Interviewer: How does a small helical binder grip a surface where nonpolar side chains lie among charges of both signs? That is the problem at this site on 6-phosphogluconolactonase from an unclassified Candidatus Eisenbacteria organism.

The target sequence is: MPAHVFEDADALAAAAAERVVAAAGEAIAARGRFDLGLSGGTTPAGLYRRLGGAWRERVDWGRVRVWFADERAVPPGDPQSAFRLARETLIDPAGVPARNVHRMKGEYPDLAVAVAEYEAHLVAPLDLLVLGVGPDGHTASLFPGSPLLAERSRRVGLVEDSPKPPPRRITVTPRVLDEARVVLVLATGPEKAAAVARALEGEAAPNEVPARLVRGRDWYIDRAAASGLRRAG

The starting minibinder is: GLTPKERLKEIKDVVVEALARQTKNIMEFIERVEAGELPHLSEEEAEEELKGREEFKQIILDLINELMAMIAAAP

Designer: Every structure and outcome here is a model's prediction, untested by experiment. The binder meets the target with two helices, and each mutant is made from and compared with the current lead, the best design so far.

Interviewer: If M27→E/L61→Q were built, would it beat the starting design?

Designer: Probably not; it is predicted to fall far short. The binder's M27, on helix 1, rests against target W67, and its L61, on helix 2, against target Y108. The mutant has no reliable placement. Polar replacements plausibly suit those aromatic rings poorly, though I can't divide the blame between them.

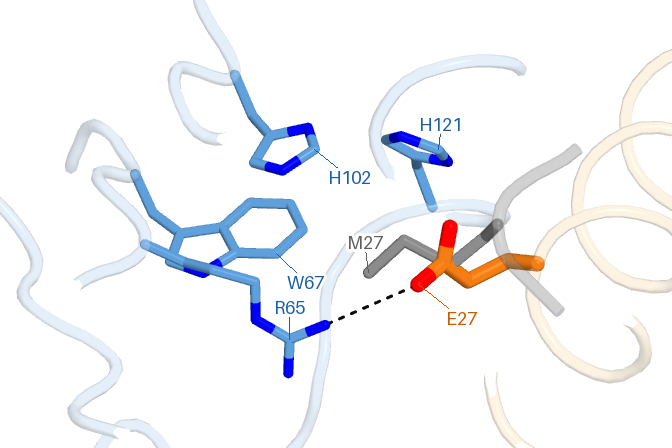
M27→E is shown near target R65, W67, H102 and H121, with the old side chain gray, the new one orange and target residues blue. Here and below, any dashes link polar atoms that lie close in one sampled model; the text goes by what most predictions agree on, which may be fewer bonds.

Interviewer: Should E31→W bind worse than the current lead?

Designer: No, it is expected to bind about as well. On helix 1, E31 forms a salt bridge with target R65. Tryptophan gives that up but lies against target R65 and V123, so added packing may offset the lost charge pair. The lead keeps E31.

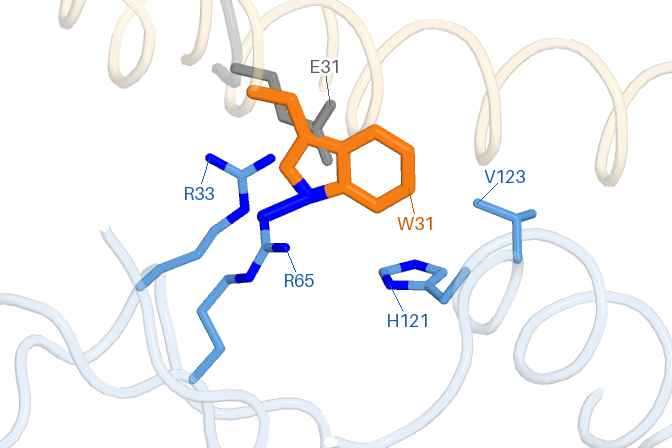
E31→W is shown with target R33, R65, H121 and V123.

Interviewer: Is binding lost with M68→Y?

Designer: Yes, predicted binding declines. M68, on helix 2, touches target P109 and D110. With tyrosine the model cannot settle on a binding arrangement, so there are no new contacts to explain the drop.

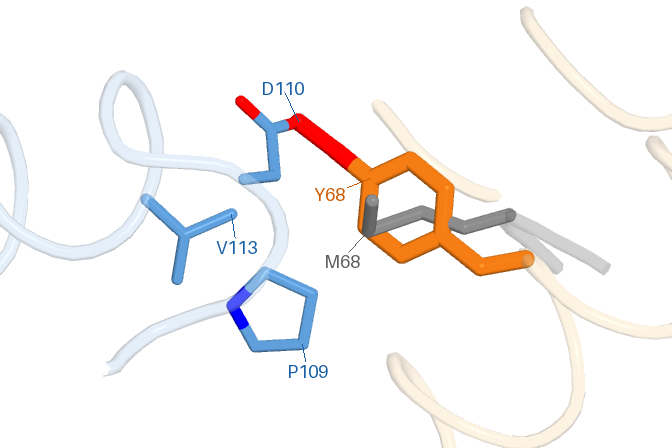
M68→Y is shown beside target P109, D110 and V113.

Interviewer: Would L19→Y outdo the current lead?

Designer: Probably not; they come out even in the prediction. L19, on helix 1, only grazes target V113 and E117, while tyrosine packs against both. Binder V16 and A20 also gain contact with target V113 and A116, respectively. However, the binder loses E31's salt bridge to R65, K57's packing on E117 and L61's on Y108. The gains and losses seem to cancel, and the mutation is not kept.

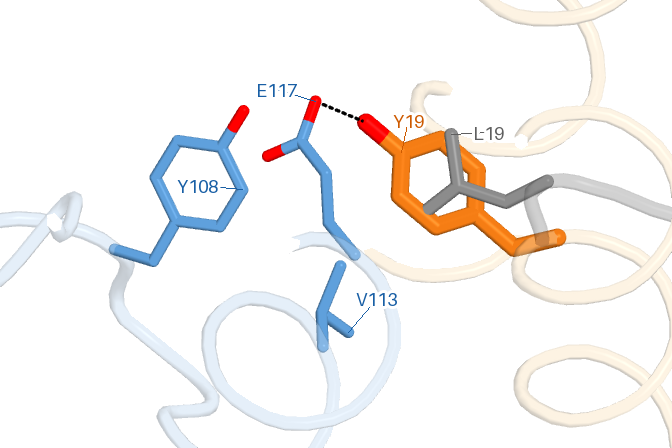
L19→Y is shown with target Y108, V113 and E117.

Interviewer: Should we expect weaker binding from L61→G?

Designer: Yes, it is modelled as worse than the lead, with no dependable pose. Glycine removes the side chain that covers target Y108 and also tends to destabilize helices. Either could contribute.

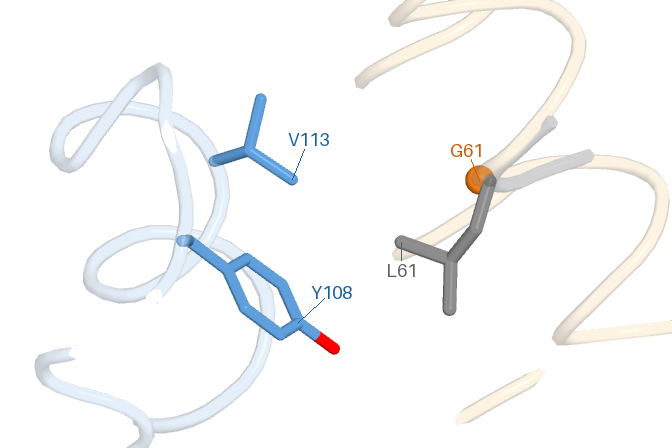
L61→G is shown near target Y108 and V113.

Interviewer: Does K24→M cost any binding?

Designer: Yes, computed binding declines. K24, on helix 1, scarcely reaches target A120, and the mutant's placement is uncertain. So light a contact doesn't explain the loss, but lysine stays.

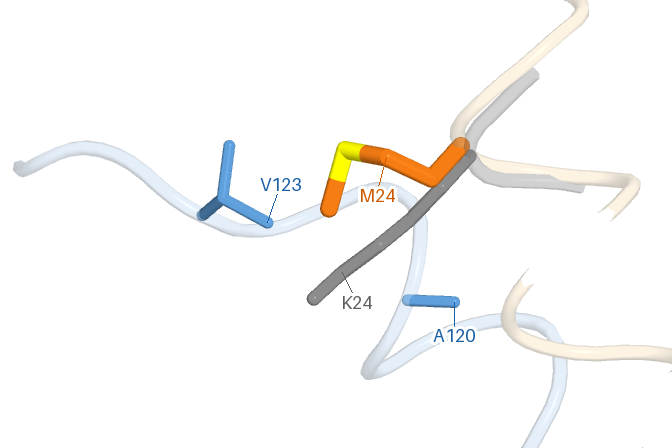
K24→M is shown beside target A120 and V123.

Interviewer: Suppose L19→H/E31→K were made. Would it beat the current lead?

Designer: Probably not; it is predicted to be far worse, with no convincing fit. Histidine puts a more polar group near target V113, and lysine replaces an attraction to target R65 with a like charge. Since tryptophan is tolerated at binder position 31, repulsion seems likelier than the missing salt bridge alone, but neither mutation is isolated.

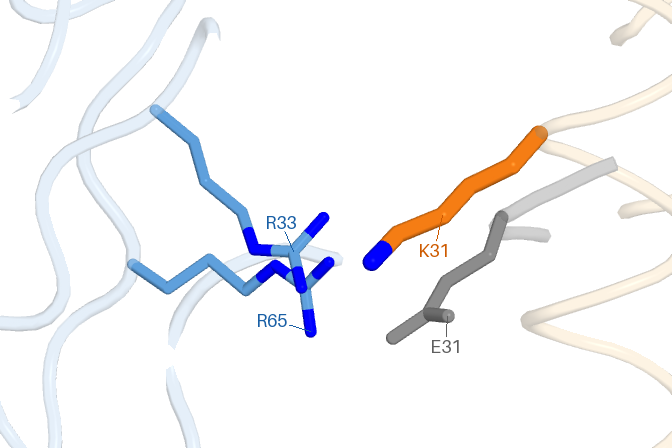
E31→K is shown near target R33 and R65, with the mutant laid onto the earlier design's pose.

Interviewer: Should T23→N bind less well than the current lead?

Designer: Yes, the prediction is worse. T23, on helix 1, nestles against target E117, A120 and H121, whereas the mutant cannot be placed with confidence. Asparagine is more polar and lacks threonine's methyl group, so it may fill that spot poorly. The starting design still leads.

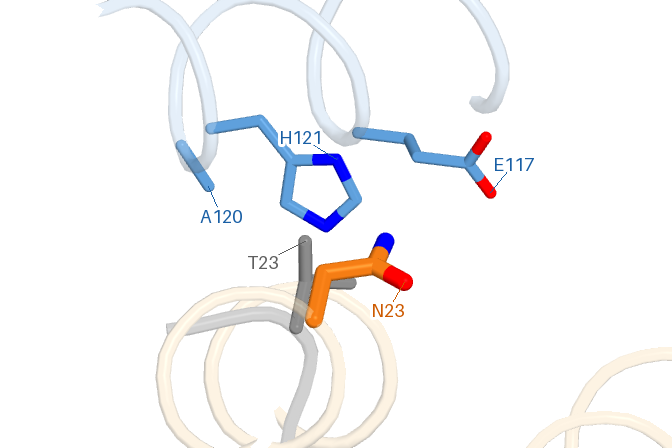
T23→N is shown with target E117, A120 and H121.

Interviewer: Is binding lost with A20→V?

Designer: No, the model predicts a gain. On helix 1, A20 just brushes target A116 and A120, while valine sits firmly against A116. Binder E34 also gains a salt bridge to target R33, and binder K57 a hydrogen bond to target H121. A slightly larger nonpolar group probably fills the space opposite a small target residue. This becomes the current lead.

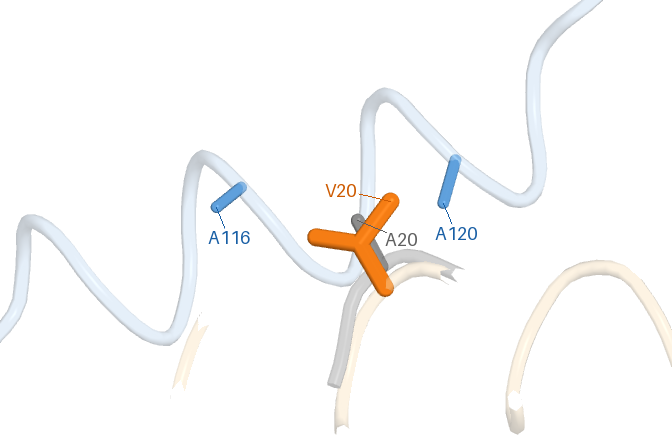
A20→V is shown beside target A116 and A120.

Interviewer: Would adding L19→F improve on that lead?

Designer: Most likely, yes; modelled binding is better. Phenylalanine turns leucine's glancing contact with target V113 and E117 into real packing, though binder K57 loses its hydrogen bond to H121. Tyrosine reaches the same residues without a net gain, so the difference may lie in its hydroxyl or in the binder now having V20. F19 is carried forward.

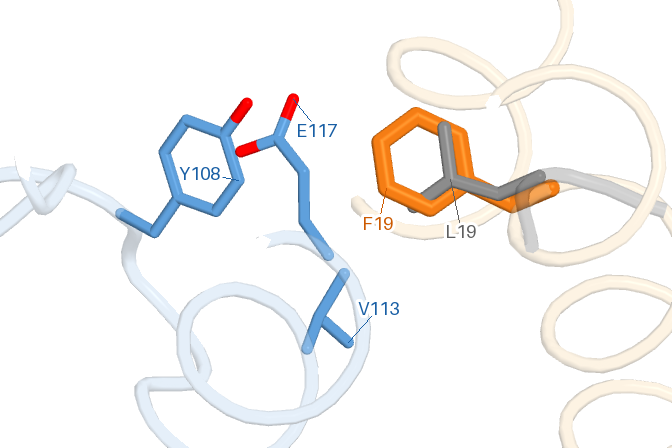
L19→F is shown with target Y108, V113 and E117.

Interviewer: On this background, should M68→Y bind worse than the current lead?

Designer: No, it is expected to bind better, and it is kept. In this lead M68 touches only target D110, while tyrosine reaches P109 as well, and aromatic rings often sit well on proline. The same mutation hurts the starting design, so F19 and V20 may seat the binder in a way that accommodates the ring.

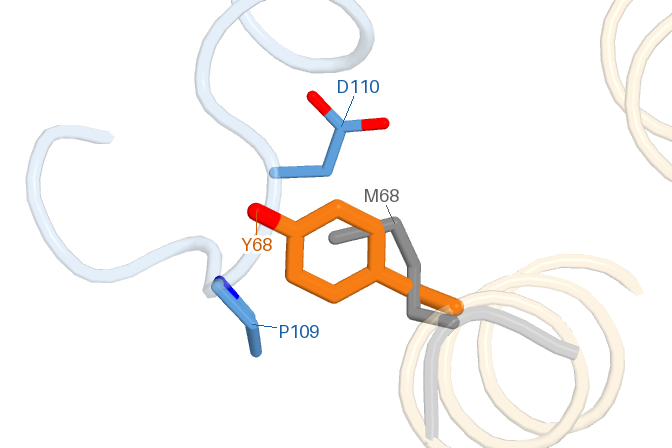
M68→Y is shown beside target P109 and D110.

Interviewer: Does binding suffer with M27→F?

Designer: Yes, predicted binding falls sharply. M27 lies against target H121 in the current lead. With phenylalanine the binder adopts a different pose, and the ring finds no lasting target contact. This spot may need a flexible chain that bends around its neighbors, so methionine stays.

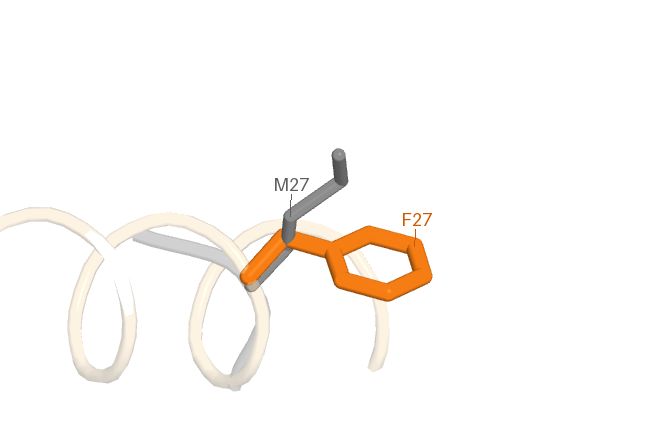
M27→F is shown with the old binder laid onto the new pose and no target residue close enough to draw.

Interviewer: If F19→L/T23→N were built, would it surpass the current lead?

Designer: Probably not; it is computed to fall far short and has no trustworthy pose. In the lead, F19 contacts target Y108, V113 and E117, and T23 contacts target A120 and H121. The pair undoes a favorable mutation and repeats an unfavorable one, so both plausibly contribute.

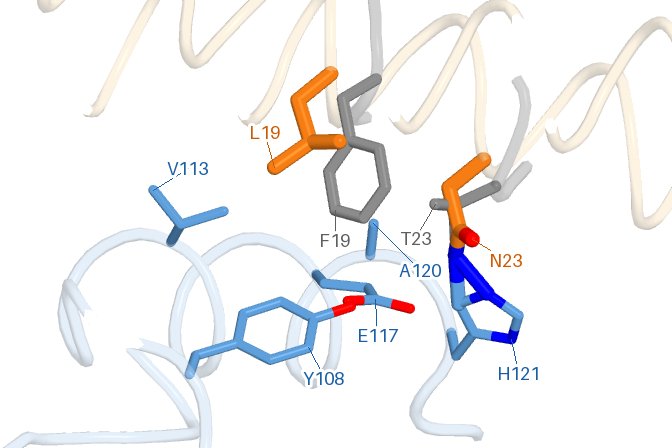
F19→L/T23→N is shown with target Y108, V113, E117, A120 and H121.

Interviewer: Should E17→A weaken binding?

Designer: No, the prediction is about the same as for the lead. Neither side chain at this helix 1 position keeps in touch with the target, which fits the unchanged result. E17 remains.

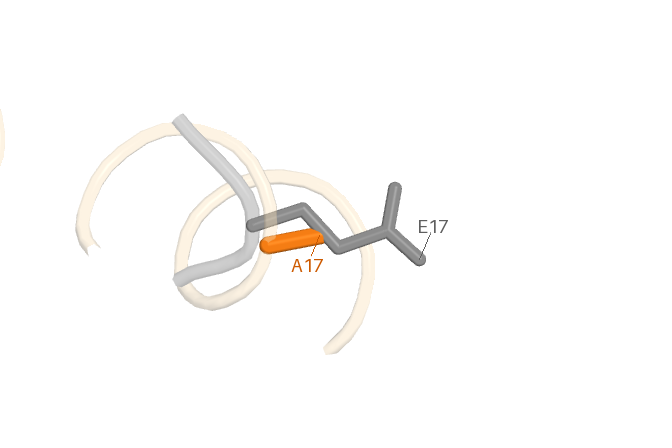
E17→A is shown with no target residue near enough to draw.

Interviewer: Is any binding lost with K9→R/I30→Q?

Designer: No, predicted binding improves, and both helix 1 mutations join the lead. Position 9 has no stable target contact either way. I30 hardly meets target R99, whereas glutamine lies along it and hydrogen-bonds to target N100. Binder M27 also gains contact with target R65. An amide suits that polar patch, which points toward Q30, but no mutant separates it from R9.

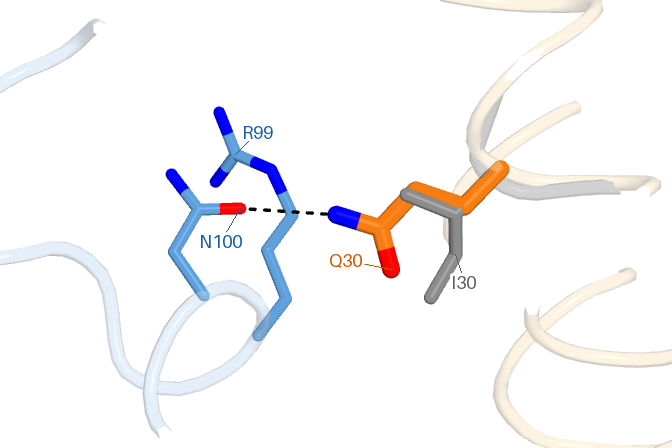
I30→Q is shown beside target R99 and N100.

Interviewer: Would E31→K/E34→K beat the current lead?

Designer: Probably not; it is expected to bind far worse, and the model finds no secure placement. On helix 1, E31 pairs with target R65, and E34 with target R33 and R99. Lysines would face those arginines with like charges, so repulsion is a reasonable inference, though each mutation's share is unknown. Both glutamates stay.

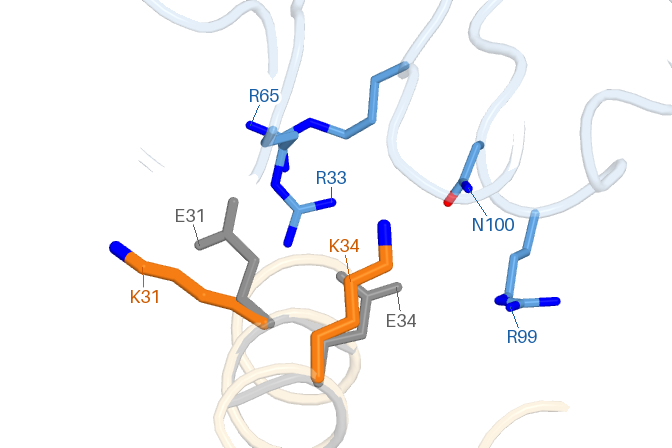
E31→K/E34→K is shown near target R33, R65, R99 and N100, with the mutant laid onto the earlier design's pose.

Interviewer: Which design comes out best overall?

Designer: The one carrying K9→R/L19→F/A20→V/I30→Q/M68→Y. It is predicted to bind far better than the start, with a confidently modelled interface.

Its sequence is: GLTPKERLREIKDVVVEAFVRQTKNIMEFQERVEAGELPHLSEEEAEEELKGREEFKQIILDLINELYAMIAAAP

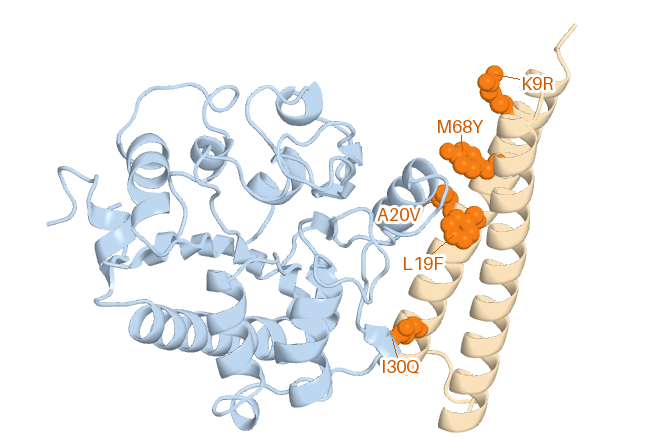
The final complex is shown with the target pale blue, the binder pale orange and the side chains that differ from the start as orange spheres.

Interviewer: So what does this target want from a binder?

Designer: The predictions favor close packing along the target helix that bears V113, A116, E117, A120 and H121. On the binder, that means phenylalanine at 19, valine at 20 and threonine at 23, with lysine retained at 24. They favor flexible methionine at 27 against target R65, W67 and H121. On helix 2, they favor leucine at 61 against target Y108 and, once F19 and V20 are present, tyrosine at 68 over target P109 and D110.

Around that packing they favor complementary polar groups: glutamates at binder positions 31 and 34 facing the target's arginines, although 31 tolerates tryptophan in the starting design, and probably glutamine at 30 beside target N100. Binder K12 and K57 form modelled salt bridges to target D110 and E117, respectively, but no mutant probes their importance.

The predictions argue against lysines facing the arginine cluster, a rigid ring at 27, asparagine at 23, and stripping the nonpolar side chains from the binder's contacts with target W67 and Y108. They favor extra bulk only where the surrounding interface can accommodate it.